# Binder contacts with a Fusobacterium DUF721 protein

The target is a DUF721 domain-containing protein from Fusobacterium.

Target sequence: MKVISISEIATFKISNDDRIKLMILKEKWKELFLELSQNSSIIDFKENTIYIKGYNSAVKHYIFTNKIKLIGQILENLEIKFEIEDIKIK

Starting minibinder: SIKKTIMEGFDITVDLGNTVADAAEAQGNLKDAKFVKNLTKMAIKAVKSGKKKDMLKLKKKAKKKMLQNSPVRNFAILVYYFAKFVLNNM

Predicted structure:
């Protein structure tokens, strides 16, 4: 018989709700990447993929070529851990 | 929309708060249960009042708890990001 801990209840709910993850990611984007966030914004999160709107081609190119690094930095700084597999630029 | 995201985040926060408080009570963790109940009430008040002052109080209280090693830390993290999101979109 398994007893789920109090901390696991919140982790489970957050891990299963992309709306919560999106809210966290929008704030993390500004916190971690202030300069990028002035010309880009996270607009959606689904299927472990961050969707970012870039407002100019230079920012789009930078995010595209640095996807793995950016994902790694976000993952290192999540207080509540959840999976991020990719960034797609719109 | 921003309003839809806020109301969904609010609904999730209250539901999770009630679930976590009930779990904490069931485990005899009455101090943590009381904290979660109070934080949930603060979230309800802040959303209903629409006052920045109330949302700032909520954010500050949640931040203090999320920095502690506590069974209710992850709930506090959710409340912190909810409050931060609301404040940044007022």
């Amino acid at each position: 018989m398994k007893v789920i801990s109090i901390s696991e209840i919140a982790t489970f709910k957050i891990s299963n709700d992309d709306r919560i993850k999106l809210m966290i990611l929008k704030e993390k984007w500004k916190e971690l990447f202030l300069e990028l966030s002035q010309n880009s914004s996270i607009i959606d999160f689904k299927e472990n993929t961050i969707y970012i709107k870039g407002y100019n081609s230079a920012v789009k190119h930078y995010i595209f070529t640095n996807k793995i690094k950016l994902i790694g930095q976000i993952l290192e700084n999540l207080e509540i851990k959840f999976e991020i597999e990719d960034i797609k630029i719109k | 929309s921003i309003k839809k995201t806020i109301m969904e985040g609010f609904d999730i926060t209250v539901d999770l708060g009630n679930t976590v408080a009930d779990a904490a009570e069931a485990q005899g963790n009455l101090k943590d249960a009381k904290f979660v109940k109070n934080l949930t009430k603060m979230a309800i008040k802040a959303v209903k009042s629409g006052k920045k002052k109330d949302m700032l109080k909520l954010k500050k209280k949640a931040k203090k708890k999320m920095l502690q090693n506590s069974p209710v830390r992850n709930f506090a993290i959710l409340v912190y990001y909810f409050a931060k999101f609301v404040l940044n979109n007022m």

All structures and binding effects described here are predicted by computation, and none has been measured.

## Helix 4 and the target's glutamates

The first mutant has phenylalanine in place of Asn88, in the binder's helix 4, and the modelled interaction gets weaker. Asparagine hydrogen-bonds to target Glu27, whereas the ring lies against target Lys30. A bulky nonpolar group probably suits this charged patch poorly. The starting design remains the parent, the one on which mutants are built until another improves on it.

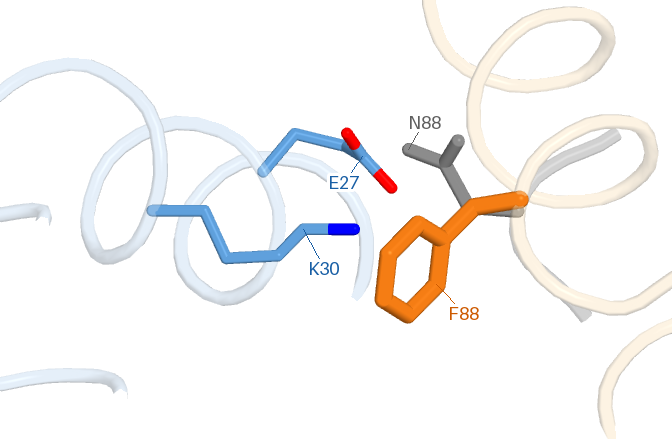
Phenylalanine (orange) in place of binder Asn88 (gray), with target Glu27 and Lys30 in blue. Throughout, dashed lines are the polar contacts of just the one model drawn; the text follows the consensus of the predictions, so the two can differ.

Lysine in place of Ile77, also in helix 4, is predicted to diminish binding. Isoleucine rests against target Glu79 and Ile80, but lysine keeps only Ile80, and binder Met66, Asn74 and Tyr81 lose packing too. The site seems to prefer a compact hydrophobic side chain, despite the nearby acid.

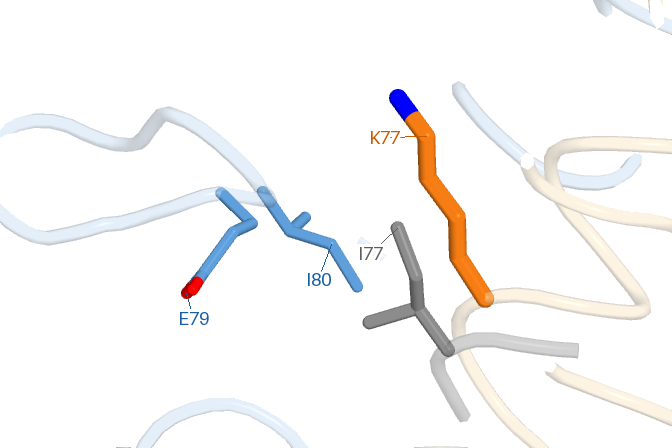
Lysine in place of binder Ile77, with target Glu79 and Ile80.

With lysine in place of Ala26 and aspartate in place of Asn88, the design is more likely to bind, by the model, and becomes the parent. Position 26, in helix 1, has no lasting target contact in either form. Asp88 trades the hydrogen bond to target Glu27 for a close approach of like charges, while binder Lys84 switches its salt bridge from target Glu31 to Glu27. These contacts do not readily explain the gain.

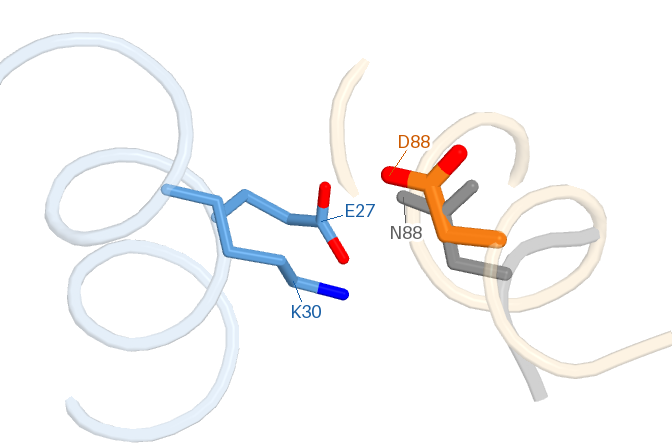
Aspartate in place of binder Asn88, with target Glu27 and Lys30.

Isoleucine in place of Val20, together with arginine in place of Lys84, is predicted to boost binding. In helix 1, valine only grazes target Ile6 and Ile9, whereas the larger isoleucine settles against Ile9 and Ala10. In helix 4, arginine's broad guanidinium group forms salt bridges with target Glu27 and Glu31, and the residue also hydrogen-bonds to the Glu27 backbone. Either mutation could be responsible, and both are carried forward.

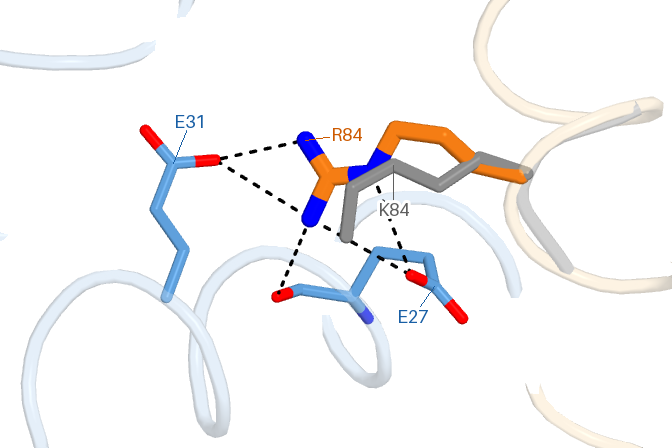
Arginine in place of binder Lys84, with target Glu27 and Glu31.

Valine in place of Tyr81 and leucine in place of Phe82, neighbours in helix 4, make the modelled interaction much weaker. Tyrosine spreads across target Ile24, Glu27, Lys28 and Glu79, hydrogen-bonding to Lys28 and Glu79, while valine reaches only Ile24. Since leucine preserves the contact with target Met23, the loss of tyrosine's broad surface is the likelier cause.

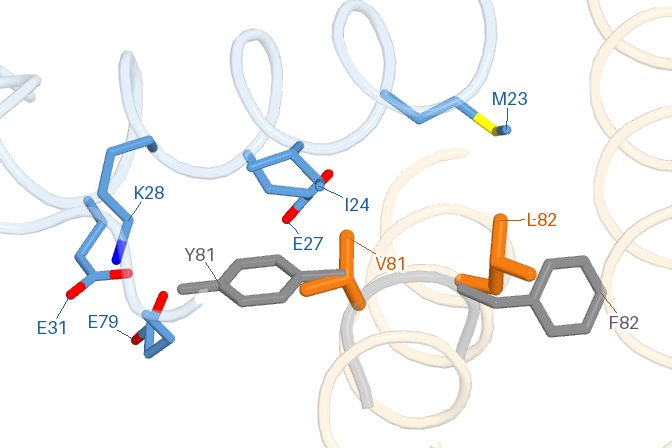
Valine and leucine in place of binder Tyr81 and Phe82, with target Met23, Ile24, Glu27, Lys28 and Glu79.

Histidine in place of Arg84 is expected to hurt. It still touches target Glu27, but the salt bridges and backbone hydrogen bond disappear, and binder Tyr81 loses its packing against target Lys28. Histidine is shorter and mostly uncharged, which suggests that this acidic site rewards reach and positive charge.

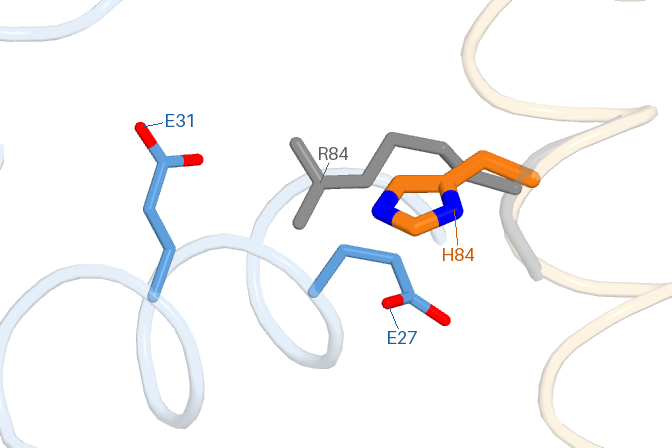
Histidine in place of binder Arg84, with target Glu27 and Glu31.

## The nonpolar faces of helices 1 and 4

A mutant with leucine in place of Ala24 and proline in place of Leu78 is less likely to bind, by the model. Position 24, in helix 1, meets target Ile6 either way. Position 78 moves from target Ile20 to Ile14, and contacts shift along helix 1, with binder Gln27 and the loop residue Pro71 leaving target Ile6. Proline lacks a backbone amide hydrogen and may distort helix 4, although its effect is not isolated.

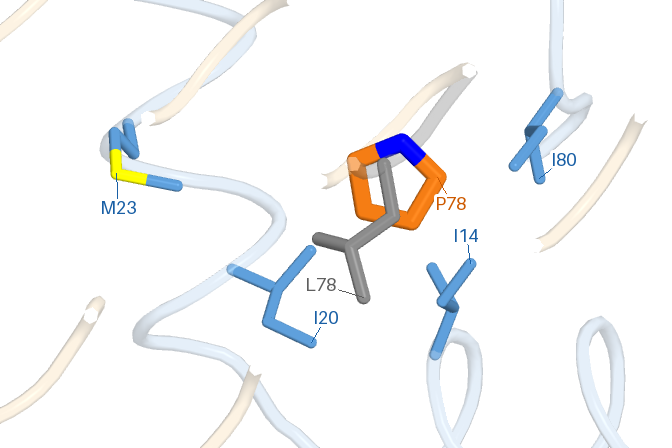
Proline in place of binder Leu78, with target Ile14, Ile20, Met23 and Ile80.

Tryptophan in place of Gln27, paired with serine in place of Arg84, is predicted to diminish binding. In helix 1, tryptophan keeps contact with target Ile6 and adds Val3, but forfeits glutamine's hydrogen bond to the Ile4 backbone. Serine touches target Glu27 without any of arginine's polar bonds. Either loss may contribute.

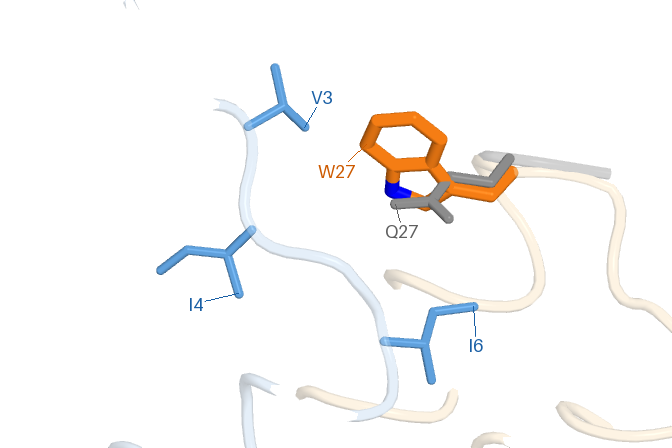
Tryptophan in place of binder Gln27, with target Val3, Ile4 and Ile6.

Proline in place of the binder's Ile20 is expected to hurt greatly. Packing against target Ile9 and Ala10 gives way to contact with Ile6. Binder Val72 also gains Ile6, but Gln27 and Pro71 lose it, and Gln27 releases the backbone of target Ile4. A proline within helix 1 plausibly bends it and unsettles the whole corner.

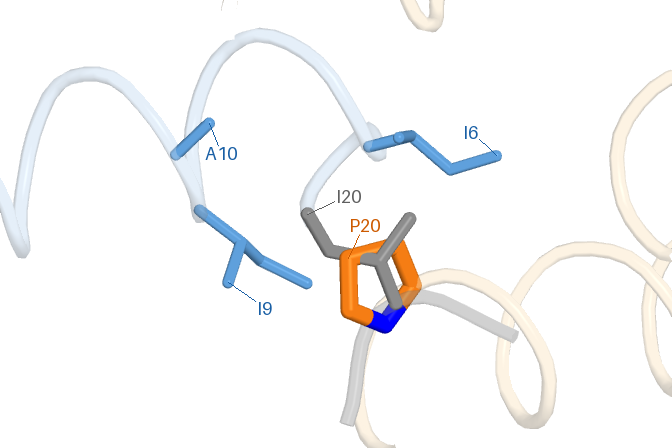
Proline in place of binder Ile20, with target Ile6, Ile9 and Ala10.

Methionine in place of Phe85, in helix 4, leaves predicted binding about the same and is not kept. It holds on to target Met23 and Glu27 while giving up Lys26. A flexible hydrophobic chain can apparently do most of this ring's work.

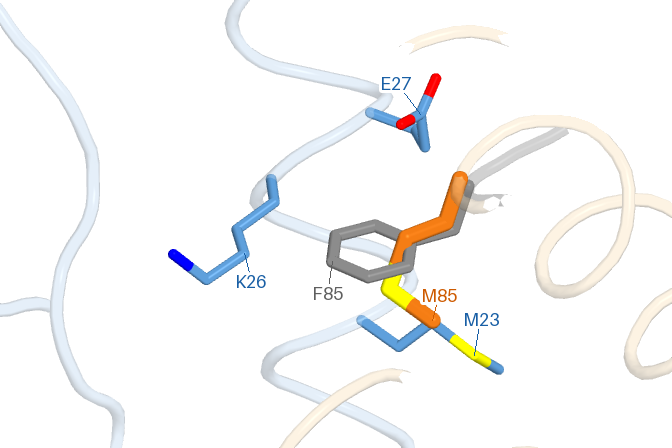
Methionine in place of binder Phe85, with target Met23, Lys26 and Glu27.

With leucine in place of Gly9, in helix 1, the modelled interaction gets much stronger. Glycine makes no persistent contact, whereas leucine reaches target Arg19 and Met23. It probably fills vacant space beside the methionine and the aliphatic stem of the arginine, and it may also steady the helix. This mutant becomes the parent.

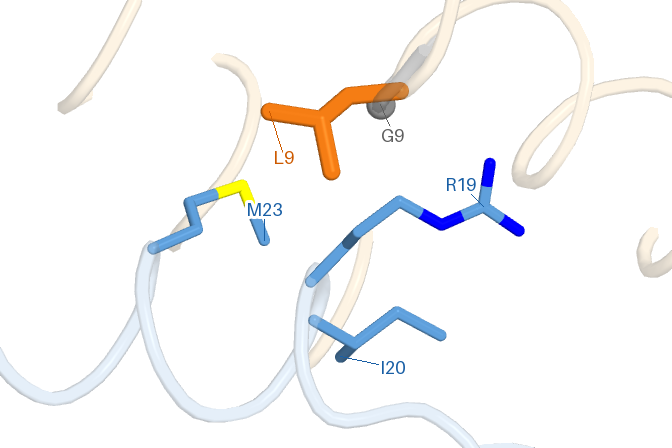
Leucine in place of binder Gly9, with target Arg19, Ile20 and Met23.

Serine in place of Leu16 and tyrosine in place of Phe75 are together expected to hurt. Leucine, in helix 1, covers target Ala10 and Lys13, while serine retains only Lys13. Either ring at position 75, in helix 4, merely brushes Ala10. Lost hydrophobic packing at position 16 is thus the likelier explanation, and a salt bridge gained between binder Asp15 and target Lys13 does not make up the difference.

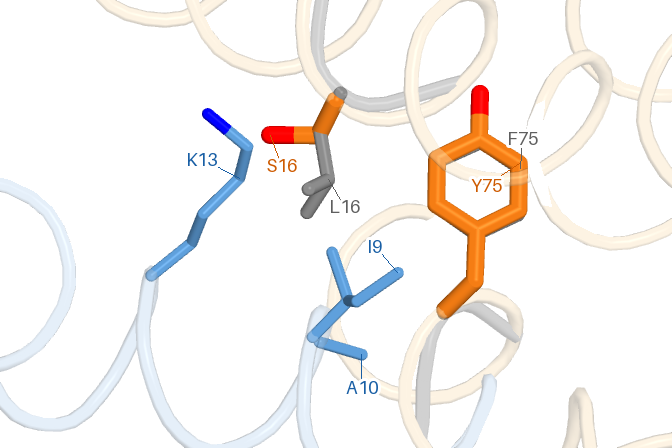
Serine and tyrosine in place of binder Leu16 and Phe75, with target Ile9, Ala10 and Lys13.

## Where packing meets charged side chains

Histidine in place of Met66, combined with glutamate in place of Tyr81, is predicted to diminish binding sharply. Methionine reaches from helix 3 to target Glu79, but histidine finds no stable partner. Glu81 retains only the packing against target Ile24 and brings a negative charge near Glu79. Repulsion probably compounds the loss of the ring.

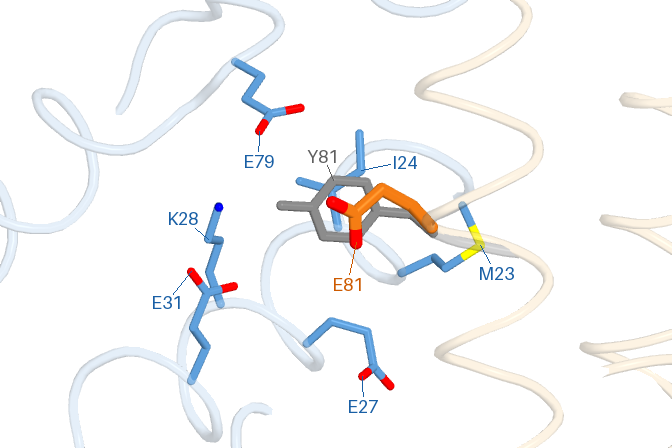
Glutamate in place of binder Tyr81, with target Ile24, Glu27, Lys28 and Glu79.

Tyrosine in place of Ile12 and isoleucine in place of Thr19, both in helix 1, weaken the modelled interaction. Tyrosine keeps the contact with target Ile20, adds Lys13 and Asp17, and hydrogen-bonds to the Lys13 backbone. Position 19 stays peripheral, skimming target Ile9 and now Lys13. The contacts leave the result unexplained, and show that touching more of the target need not improve a prediction.

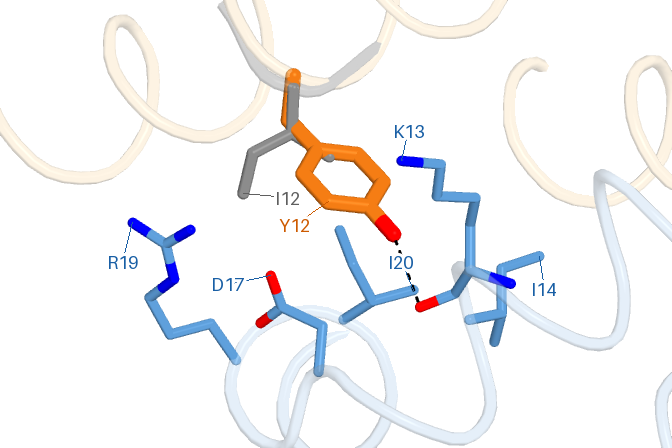
Tyrosine in place of binder Ile12, with target Lys13, Asp17 and Ile20.

With valine in place of Ile77 and leucine in place of Phe82, the mutant is about as likely to bind as the parent, by the model, and neither mutation is retained. Valine still meets target Glu79 and Ile80, and leucine still meets Met23. Both sites appear to accept somewhat smaller hydrophobic residues, which points further to position 81 as the trouble in the earlier mutant containing Leu82.

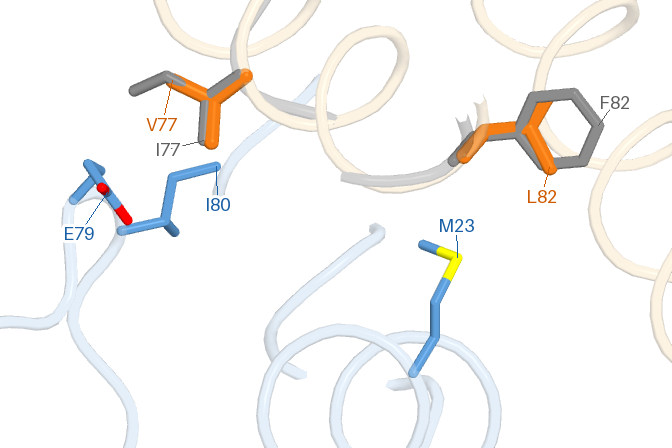
Valine and leucine in place of binder Ile77 and Phe82, with target Met23, Glu79 and Ile80.

Tyrosine in place of Arg84, along with leucine in place of Phe85, is expected to hurt badly. Tyrosine lies against target Glu27 but supplies neither arginine's salt bridges nor its backbone hydrogen bond. Leucine keeps target Met23 and loses Glu27. The missing positive charge probably matters, and reduced packing may add to the cost.

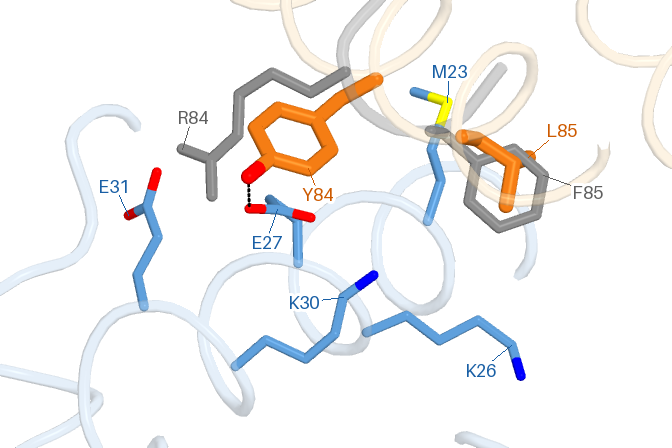
Tyrosine and leucine in place of binder Arg84 and Phe85, with target Met23, Glu27 and Glu31.

Phenylalanine in place of Tyr81 leaves the modelled interaction essentially unchanged, so the parent keeps tyrosine. The hydrogen bonds to target Lys28 and Glu79 vanish with the hydroxyl, yet the ring still spans Ile24, Glu27, Lys28 and Glu79. Set beside the valine and glutamate mutants, this suggests that the ring's packing is what counts.

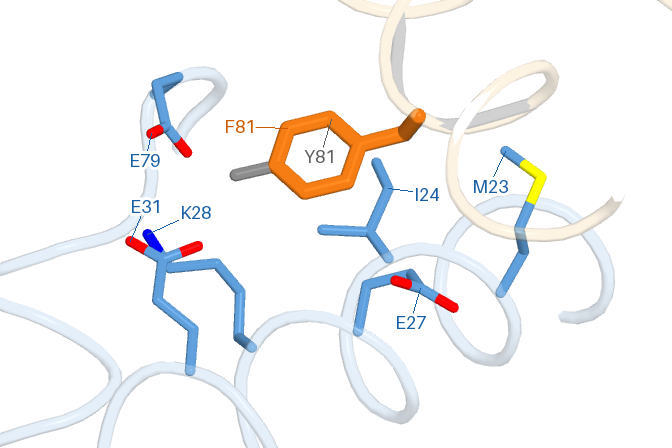
Phenylalanine in place of binder Tyr81, with target Ile24, Glu27, Lys28 and Glu79.

Combining lysine in place of Ile77 with phenylalanine in place of Tyr81 is predicted to diminish binding. Phenylalanine again preserves the ring contacts, and its neutral result alone implicates lysine. This time lysine touches target Glu79 and Ile80 and even hydrogen-bonds to the Glu79 backbone. In both Lys77 mutants, however, binder Asn74 loses contact with Ile80, so the long charged chain may disturb local packing.

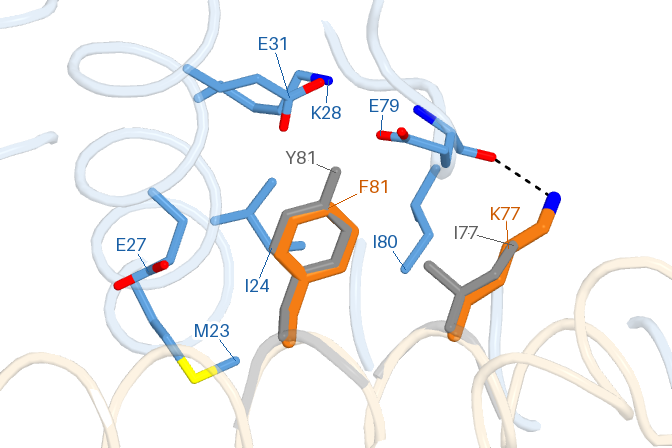
Lysine and phenylalanine in place of binder Ile77 and Tyr81, with target Ile24, Lys28, Glu79 and Ile80.

Histidine in place of Ala24 and tyrosine in place of Arg84 give a mutant that is far less likely to bind, by the model. Tyrosine again touches target Glu27 without arginine's polar bonds. Histidine stays against target Ile6, but binder Asn29 and Pro71 lose that residue, and Pro71 loses its backbone hydrogen bond to target Ser7. Crowding around Ile6 may add to the loss of charge at position 84.

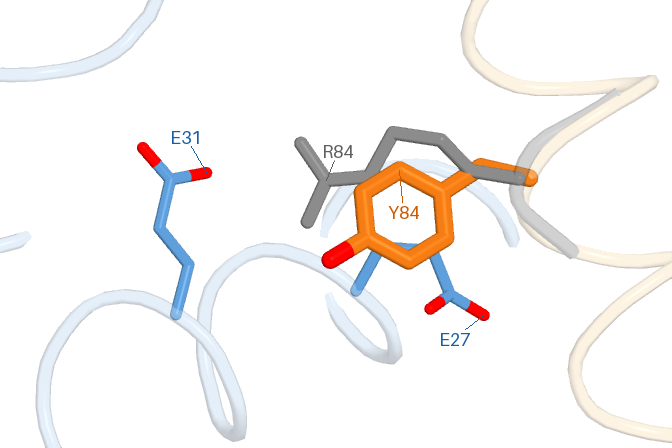
Tyrosine in place of binder Arg84, with target Glu27 and Glu31.

## The interface as a whole

The best design overall carries leucine in place of Gly9, isoleucine in place of Val20, lysine in place of Ala26, arginine in place of Lys84 and aspartate in place of Asn88. Its modelled interaction is much stronger than that of the starting design, and its interface is predicted with confidence. In this complex Asp88 forms a salt bridge with target Lys30, which may offset its closeness to Glu27.

Final sequence: SIKKTIMELFDITVDLGNTIADAAEKQGNLKDAKFVKNLTKMAIKAVKSGKKKDMLKLKKKAKKKMLQNSPVRNFAILVYYFARFVLDNM

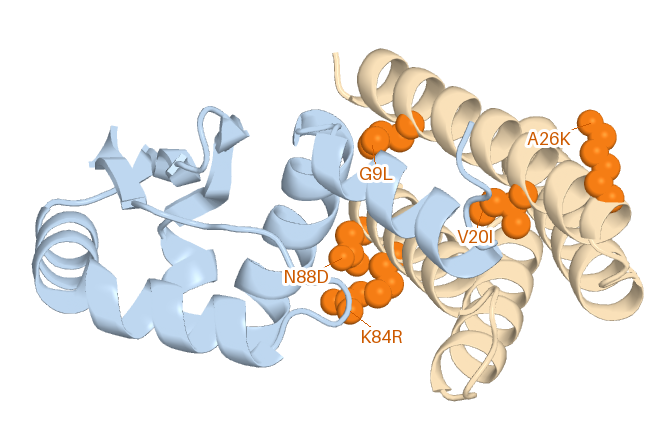
The final complex, with the target in pale blue, the binder in pale orange and the side chains that differ from the start as orange spheres.

The predictions favor a binder that lays hydrophobic side chains from helices 1 and 4 along the target. On helix 1, the clearest gain comes from leucine at position 9, against target Arg19 and Met23. Binder Ile12, Leu16 and Ile20 continue that surface, although the support for them comes mostly from paired mutations.

On helix 4, they favor an aromatic ring at position 81, with or without a hydroxyl, and a long, positively charged side chain at 84 facing target Glu27 and Glu31. Position 77 suits a branched hydrophobic residue, and 88 a small polar one. Positions 82 and 85 cover target Met23 and tolerate leucine and methionine, respectively.

The predictions disfavor proline within either helix, lysine at binder position 77, a small or acidic residue at 81, an uncharged one at 84 and phenylalanine at 88. Less certainly, they also argue against added bulk at position 24, beside target Ile6.